The target is a STAS domain-containing protein from Actinomadura: MTASPSALPLGPRLRVDMAAAGPWIVIELFGELDLATVPALMEQAETAIAMTGAPWLALDLSQVSFCDSSGLNAFIRLWKHLRKVRGELALLRPHRRVFNLLERTGLDGVMQICDTLPA

The starting binder is a nanobody of 117 residues: QVQLQESGGGLVQAGGSLRLSCKASGIVYSIGFTTWYRQAPGKERELVALILSDDIEATVDSVKGRFTISRDNVQNTVYLEMNNLKPEDTAVYYCNAMDDNLEYSYWGQGTQVTVSS

Co-folded model of the target and the binder:
């Protein structure tokens, strides 16, 4: 019974919570965005789109410590989907490293990056 | 040392088509994340299109339906196919490519596209 605690499954490297801020559905992300963790983000985001039709969706990146090309792929996929359904996408409060990645890849010219959500 | 070379620019009449190429040489693997920008005289450089893989690409609204970005990993080349060109598309077009780890990026020298009315 008392195997080492390390024998238990490790917790997820990405936690995904949902919140609301005025007209925005906010997906709060904690941890790392990579090939293994992006499906958890996509599941929650696509559910929000399906349930509301044309949501204003924000990804809160303030607790995202790592983002690679899989994470950027997810942002582009969500942005394309939201444009198709006439919703909105905002990226909220990326830390400096993630913001620099968004800037170098040009995504700061494609989608909104905000410190605070517009009302 | 990676070098990017844009080609395929030129003079074309409105309604015409051009295909721009962005080919990487030097080191080694495939071009990763690639972005096309353009800069018209007196204006700031603006994003046109980007691609991570054949299935994942985006174009800005001003060129949607007219421009298509694609990649040939064997040739290590990214293409921007431009159709139904308009005088407002006149600009120097630049590609920017990043390595697979998104740590380094490289710029080409640009290729001039001129669309006459």
């Amino acid at each position: 019974m008392t195997a080492s605690p390390s024998a238990l499954p490790l917790g997820p490297r990405l936690r995904v919570d949902m919140a609301a801020a005025g007209p925005w559905i906010v997906i709060e992300l904690f941890g790392e965005l990579d090939l293994a963790t992006v499906p958890a983000l996509m599941e929650q985001a696509e559910t929000a789109i399906a349930m509301t039709g044309a949501p204003w969706l924000a990804l809160d990146l303030s607790q995202v410590s790592f983002c690679d090309s899989s994470g950027l792929n997810a942002f582009i996929r969500l942005w394309k989907h939201l444009r198709k359904v006439r919703g909105e996408l905002a990226l909220l409060r990326p830390h400096r490293r993630v913001f620099n990645l968004l800037e170098r890849t040009g995504l700061d010219g494609v989608m909104q990056i905000c410190d605070t959500l517009p009302a | 040392q990676v070098q990017l070379q844009e080609s395929g620019g030129g003079l074309v009449q409105a309604g015409g088509s051009l295909r721009l190429s962005c080919k990487a040489s030097g080191i080694v693997y495939s071009i990763g994340f690639t972005t096309w920008y353009r800069q018209a005289p007196g204006k700031e450089r603006e994003l046109v299109a980007l691609i991570l893989s054949d299935d994942i690409e985006a174009t800005v609204d001003s060129v949607k339906g007219r421009f298509t970005i694609s990649r040939d990993n064997v040739q290590n080349t990214v293409y921007l196919e431009m159709n139904n060109l308009k005088p407002e598309d006149t600009a120097v077009y630049y590609c920017n490519a990043m390595d697979d780890n998104l740590e380094y990026s490289y710029w080409g020298q640009g290729t001039q596209v001129t669309v006459s009315s």

The site is largely helical. It offers nonpolar side chains such as Leu72, Ile76, Trp79 and Val110, alongside positively charged Arg77, Lys80, Arg83 and Arg104. The nanobody meets it with all three CDR loops and part of its framework.

Residues are numbered sequentially along each chain, not by an antibody scheme. Every structure and binding effect here is a computed prediction, not a measurement. Each variant is made from, and compared with, the template: the best design so far.

Problem: Ala58, in the binder's CDR2, rests against the target's Trp79. What does A58L do?

Solution: It is predicted to boost binding greatly, and becomes the template. Leu58 touches the target's Ile76 and Val110 as well as Trp79, probably filling nonpolar space that alanine cannot reach. Among other shifts, the binder's Tyr37 gains a hydrogen bond to the backbone of the target's Arg104.

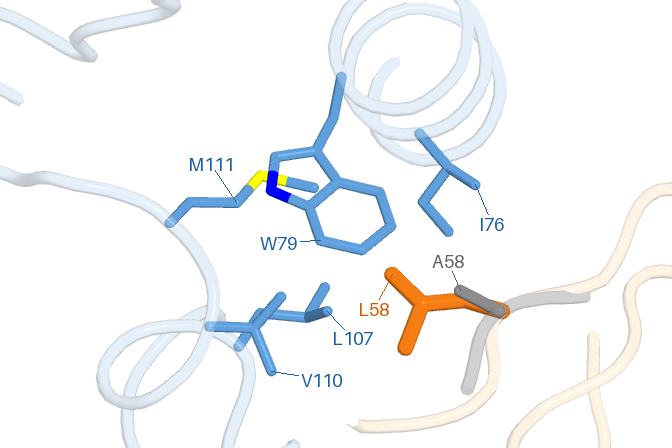
A58L near Ile76, Trp79 and Val110, with the old side chain gray, the new one orange and target residues blue. These views use one predicted model apiece and draw its polar contacts as dashes; the text counts only contacts that most of the models share.

Problem: In CDR3, Met98 contacts the target's Leu101, while Leu102 lies against its Asp68, Ser69, Leu72 and Leu101. What happens with M98Q and L102D together?

Solution: Predicted binding falls sharply. Gln98 only grazes the target's Arg104, and Asp102 finds no stable partner. Putting polar groups against leucines is a plausible cost, though the two mutations cannot be separated.

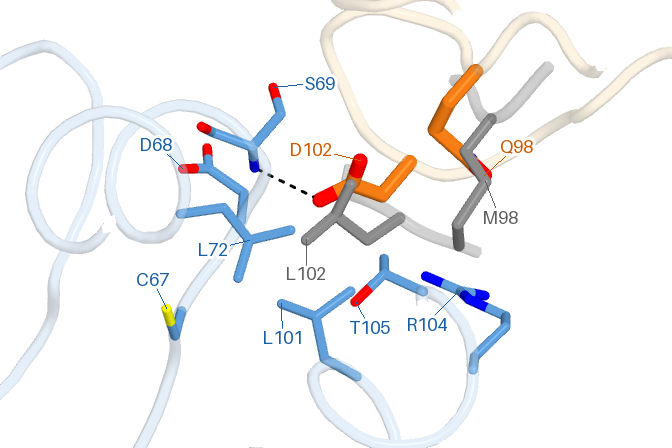
M98Q and L102D with the target's Asp68, Ser69, Leu72, Leu101 and Arg104.

Problem: The binder's Leu50 touches the target's Ile76 and Leu107, and Leu58 touches Ile76, Trp79 and Val110. How do L50V and L58I fare?

Solution: The pair is predicted to diminish binding substantially. Val50 merely brushes the target's Thr105, and Ile58 loses Val110. Both remain hydrophobic, which suggests that reach and shape matter at one or both positions.

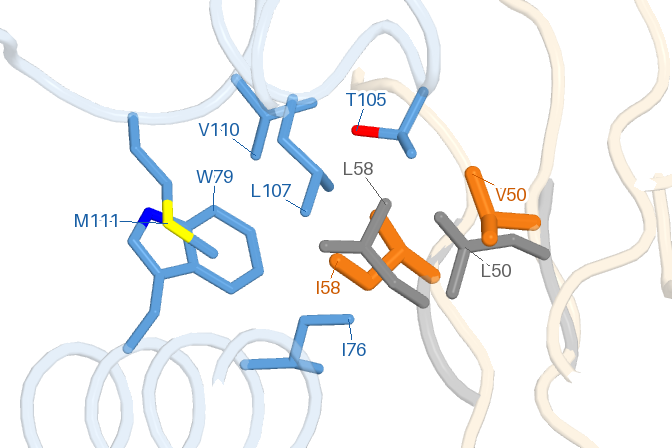
L50V and L58I beside the target's Ile76, Trp79, Thr105, Leu107 and Val110.

Problem: Glu57 in CDR2 holds the target's Lys80 through a salt bridge and a backbone hydrogen bond. What is the effect of E57D?

Solution: A large drop in binding is predicted. The backbone bond survives, but the salt bridge goes, as do Tyr37's contacts with the target's Arg104 and Thr105. Aspartate has the same charge but is one carbon shorter, apparently too short here.

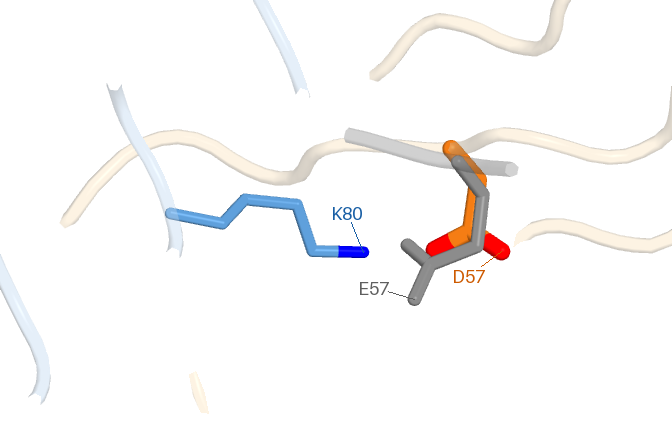
E57D and the target's Lys80.

Problem: What about E57L, at the same partner of the target's Lys80?

Solution: This too is predicted to diminish binding heavily. Leu57 keeps the backbone bond but has no charge to offer the lysine, and Tyr37's contacts vanish again. New packing by the binder's Leu47 and Ile56 does not seem to compensate.

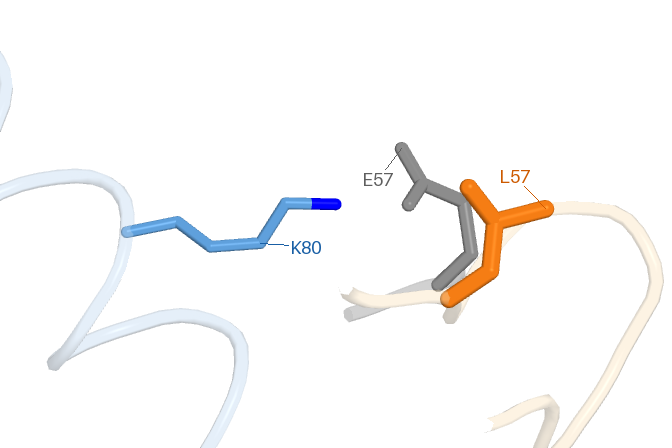
E57L next to the target's Lys80.

Problem: Leu58 sits among the target's Ile76, Trp79 and Val110. How does L58R compare?

Solution: Computed binding is far weaker. The variant cannot be placed on the target with confidence, so its contacts are unknown. A positive charge probably suits neither this nonpolar patch nor the nearby Lys80 and Arg83.

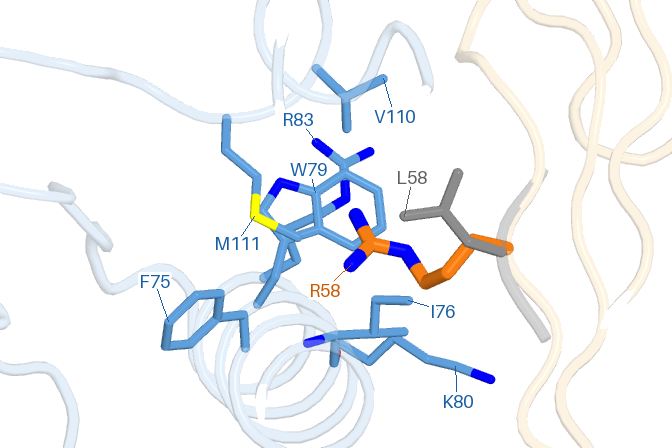
L58R, laid onto the earlier design's pose, with the target's Ile76, Trp79, Lys80, Arg83 and Val110.

Problem: Leu50 meets the target's Ile76 and Leu107. What follows from L50N?

Solution: The mutation is predicted to diminish binding. Asn50 makes only glancing contact with both, and the binder's Tyr37 stops packing against the target's Thr105. Asparagine branches like leucine, but its polar amide is likely a poor match for these hydrocarbon neighbors.

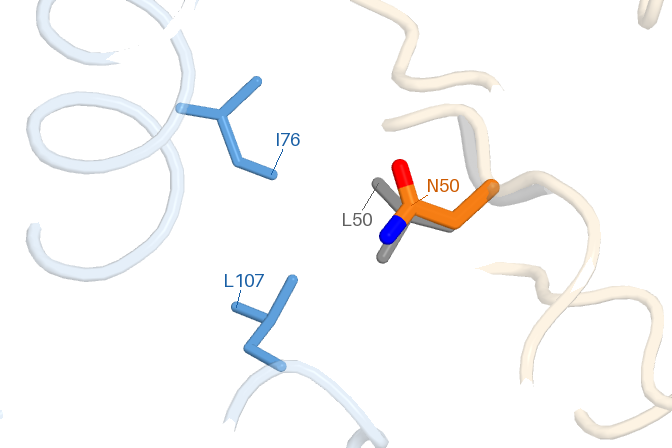
L50N facing the target's Ile76 and Leu107.

Problem: In the template, CDR2's Ile56 leans on the target's Arg77. What does I56L bring?

Solution: A boost in predicted binding, and this variant becomes the template. Leu56 keeps Arg77 and adds the target's Asn73 and Ile76. Moving the branch point away from the backbone may let the same atoms lie better along the helix.

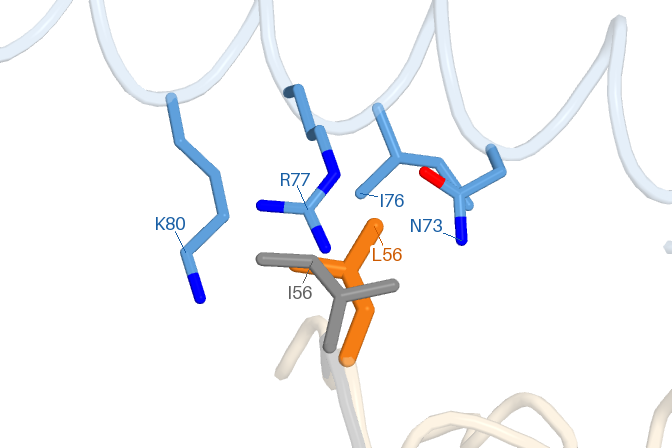
I56L alongside the target's Asn73, Ile76 and Arg77.

Problem: Leu58 still spans the target's Ile76, Trp79 and Val110. How does L58Y perform?

Solution: Binding is expected to diminish. Tyr58 retains Trp79 and Val110 but loses Ile76, and the binder's Leu47 parts from the target's Gly106. A flat, rigid ring seems to fit this patch less well than leucine.

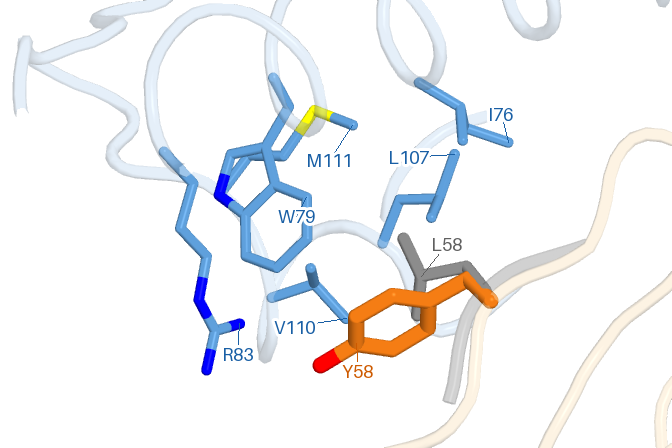
L58Y among the target's Ile76, Trp79 and Val110.

Problem: Asp54 in CDR2 forms a hydrogen bond with the target's Asn73 and a salt bridge with Arg77. The binder's Tyr104 skims the target's Arg104. What do D54Q and Y104L do?

Solution: Together they are predicted to diminish binding markedly. Neither new residue holds a lasting contact, and the binder's Asp100 loses its hydrogen bonds to the target's Ser69. Removing Asp54's charge is the likelier cause, since Tyr104 touches so little, but it is not tested alone.

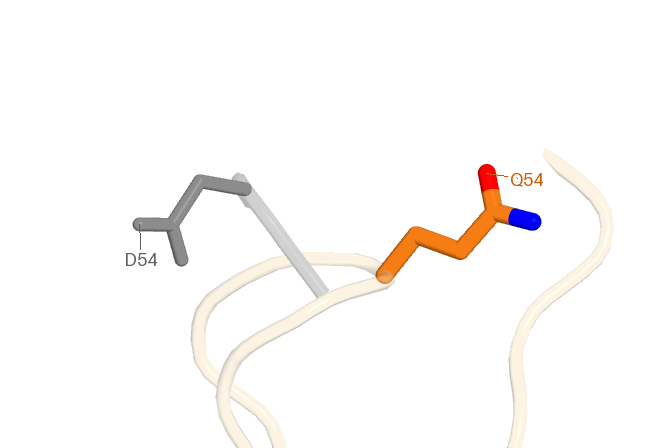
D54Q, with the old binder laid onto the new pose and no target residue close enough to draw.

Problem: Given that light contact between the binder's Tyr104 and the target's Arg104, what does Y104P do?

Solution: Predicted binding is essentially unchanged, and the template stays. Pro104 has no consistent contact, while Met98 picks up the target's Thr105. This position appears to contribute little, adding to the suspicion that D54Q drives the previous result.

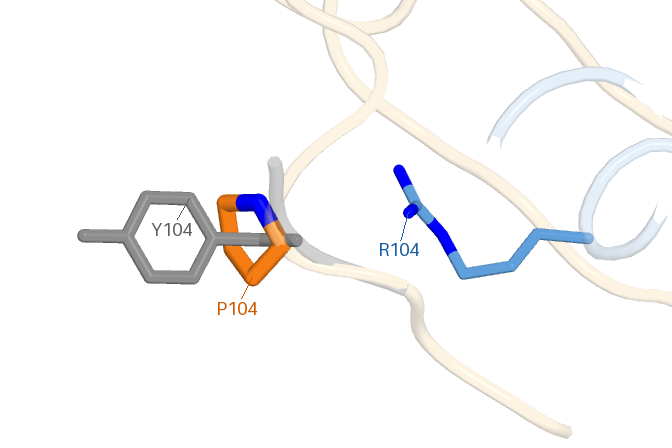
The binder's Y104P near the target's Arg104.

Problem: Phe33 in CDR1 touches the target's Leu72 and Thr105, and Leu58 covers Ile76, Trp79 and Val110. What comes of F33N with L58W?

Solution: The models predict a steep loss of binding. Asn33 just brushes the target's Ser69. Trp58 keeps leucine's partners, yet the salt bridges from Asp54 and Glu57 both break. The bulky ring may displace CDR2, although F33N could also contribute.

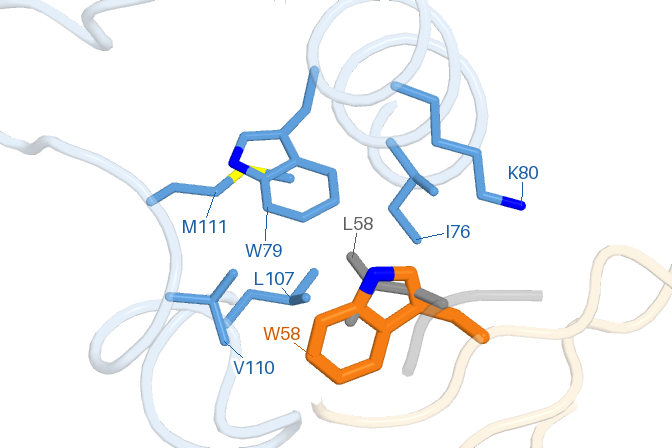
L58W with the target's Ile76, Trp79, Lys80 and Val110.

Problem: The binder's Leu52 lies on the target's Asn73, and Glu57 pairs with Lys80. How do L52K and E57Y fare?

Solution: They are predicted to diminish binding. Lys52 hardly reaches the target's Ser69 and Asn73, Tyr57 keeps only the backbone bond, and Asp54 loses its links to Asn73 and Arg77. Trading a negative charge for a positive one probably suits this basic surface poorly.

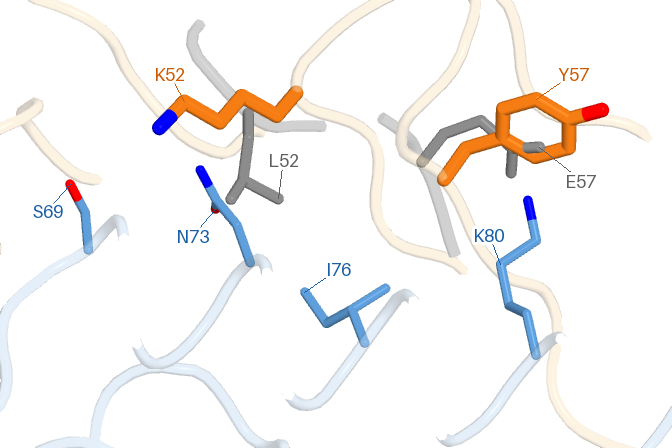
L52K and E57Y with the target's Ser69, Asn73, Ile76 and Lys80.

Problem: Glu57 bridges to the target's Lys80, and Met98 now rests on its Arg104. What happens with E57G and M98L?

Solution: Binding is predicted to be much weaker. Gly57 retains the backbone bond, but has no side chain for a salt bridge. Leu98 contacts the target's Thr105, while Asp100 loses Ser69 and Leu102 loses Leu72. Both loops seem affected, so either mutation could contribute.

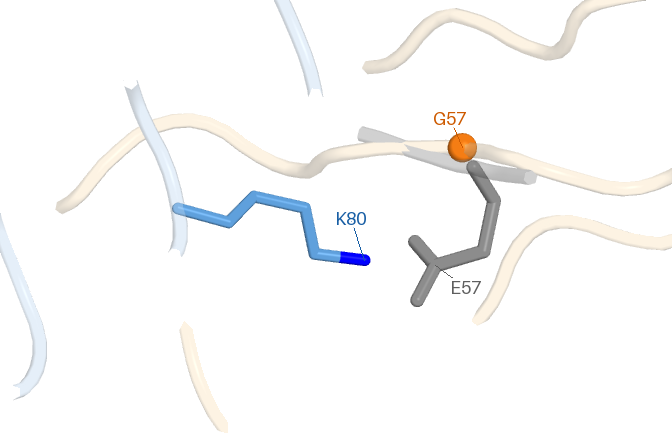
E57G beside the target's Lys80.

Problem: Phe33 contacts the target's Leu72 and Thr105, and CDR3's Asp100 forms backbone hydrogen bonds with its Ser69. What is the effect of F33I plus D100E?

Solution: This combination is predicted to boost binding and takes over as the template. Ile33 has no persistent target contact, and Glu100 makes the same bonds as aspartate. The contacts do not explain the gain, and neither mutation can be credited alone.

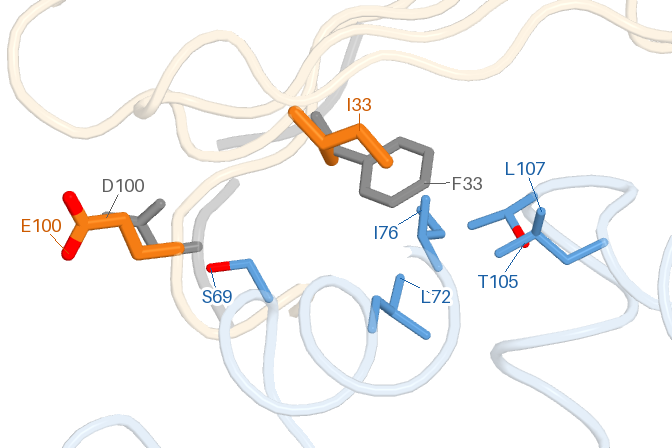
F33I and D100E with the target's Ser69, Leu72 and Thr105.

Problem: Leu56 lies along the target's Asn73, Ile76 and Arg77. What does L56W do?

Solution: It greatly diminishes predicted binding. Trp56 keeps Asn73 and Arg77 but swaps Ile76 for Lys80, and Asp54's salt bridge to Arg77 disappears. The large ring probably gives up nonpolar packing while crowding that charge pair.

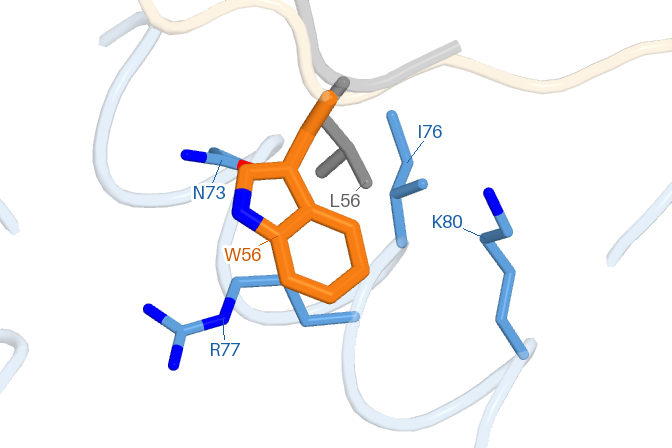
L56W against the target's Asn73, Ile76, Arg77 and Lys80.

Problem: Glu57 is paired with the target's Lys80, while Met98 only grazes its Arg104 and Thr105. How do E57T and M98L compare?

Solution: The variant is predicted to diminish binding. Leu98 makes the same faint contacts as methionine, and Thr57 keeps only the backbone bond. The missing salt bridge is the likely cost, in line with the other replacements of Glu57.

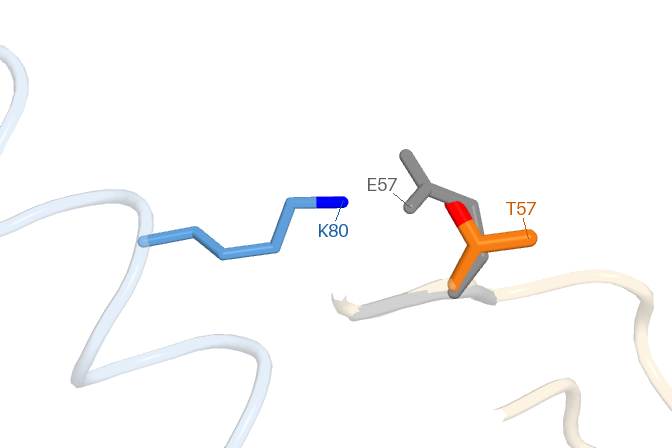
E57T near the target's Lys80.

The best design overall carries A58L, I56L, F33I and D100E. It has a confidently modelled interface and is predicted to bind far better than the starting nanobody: QVQLQESGGGLVQAGGSLRLSCKASGIVYSIGITTWYRQAPGKERELVALILSDDLELTVDSVKGRFTISRDNVQNTVYLEMNNLKPEDTAVYYCNAMDENLEYSYWGQGTQVTVSS

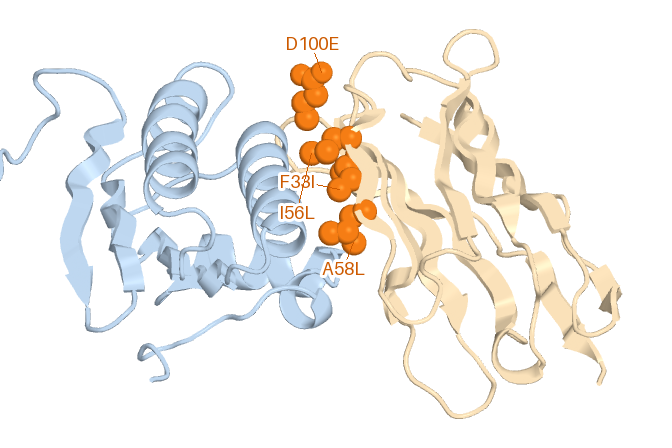
The whole final complex, with the target pale blue, the binder pale orange and side chains that differ from the start as orange spheres.

So what does this target want? The predictions favor a CDR2 that combines leucines with acidic residues. Leu58 covers the target's Ile76, Trp79 and Val110, Leu56 follows its Asn73, Ile76 and Arg77, and Leu50 meets its Leu107. Glutamate at binder position 57 has the charge and length to pair with Lys80. Asp54 also looks worth keeping for Asn73 and Arg77, though that evidence is less direct.

In CDR3, the models favor keeping Leu102 against the target's Leu72 and Leu101, and the backbone bonds from position 100 to Ser69. Ile33 and Glu100 are supported only as a pair, and binder position 104 appears tolerant. The framework adds Tyr37's bonds to the backbone of the target's Arg104 and Thr105, and Asp61's salt bridge to Arg83, though neither residue is mutated here.

The predictions argue against aromatic rings at 56 or 58, a positive charge at 58, a polar residue at 50, and any of the tested replacements for Glu57, even aspartate.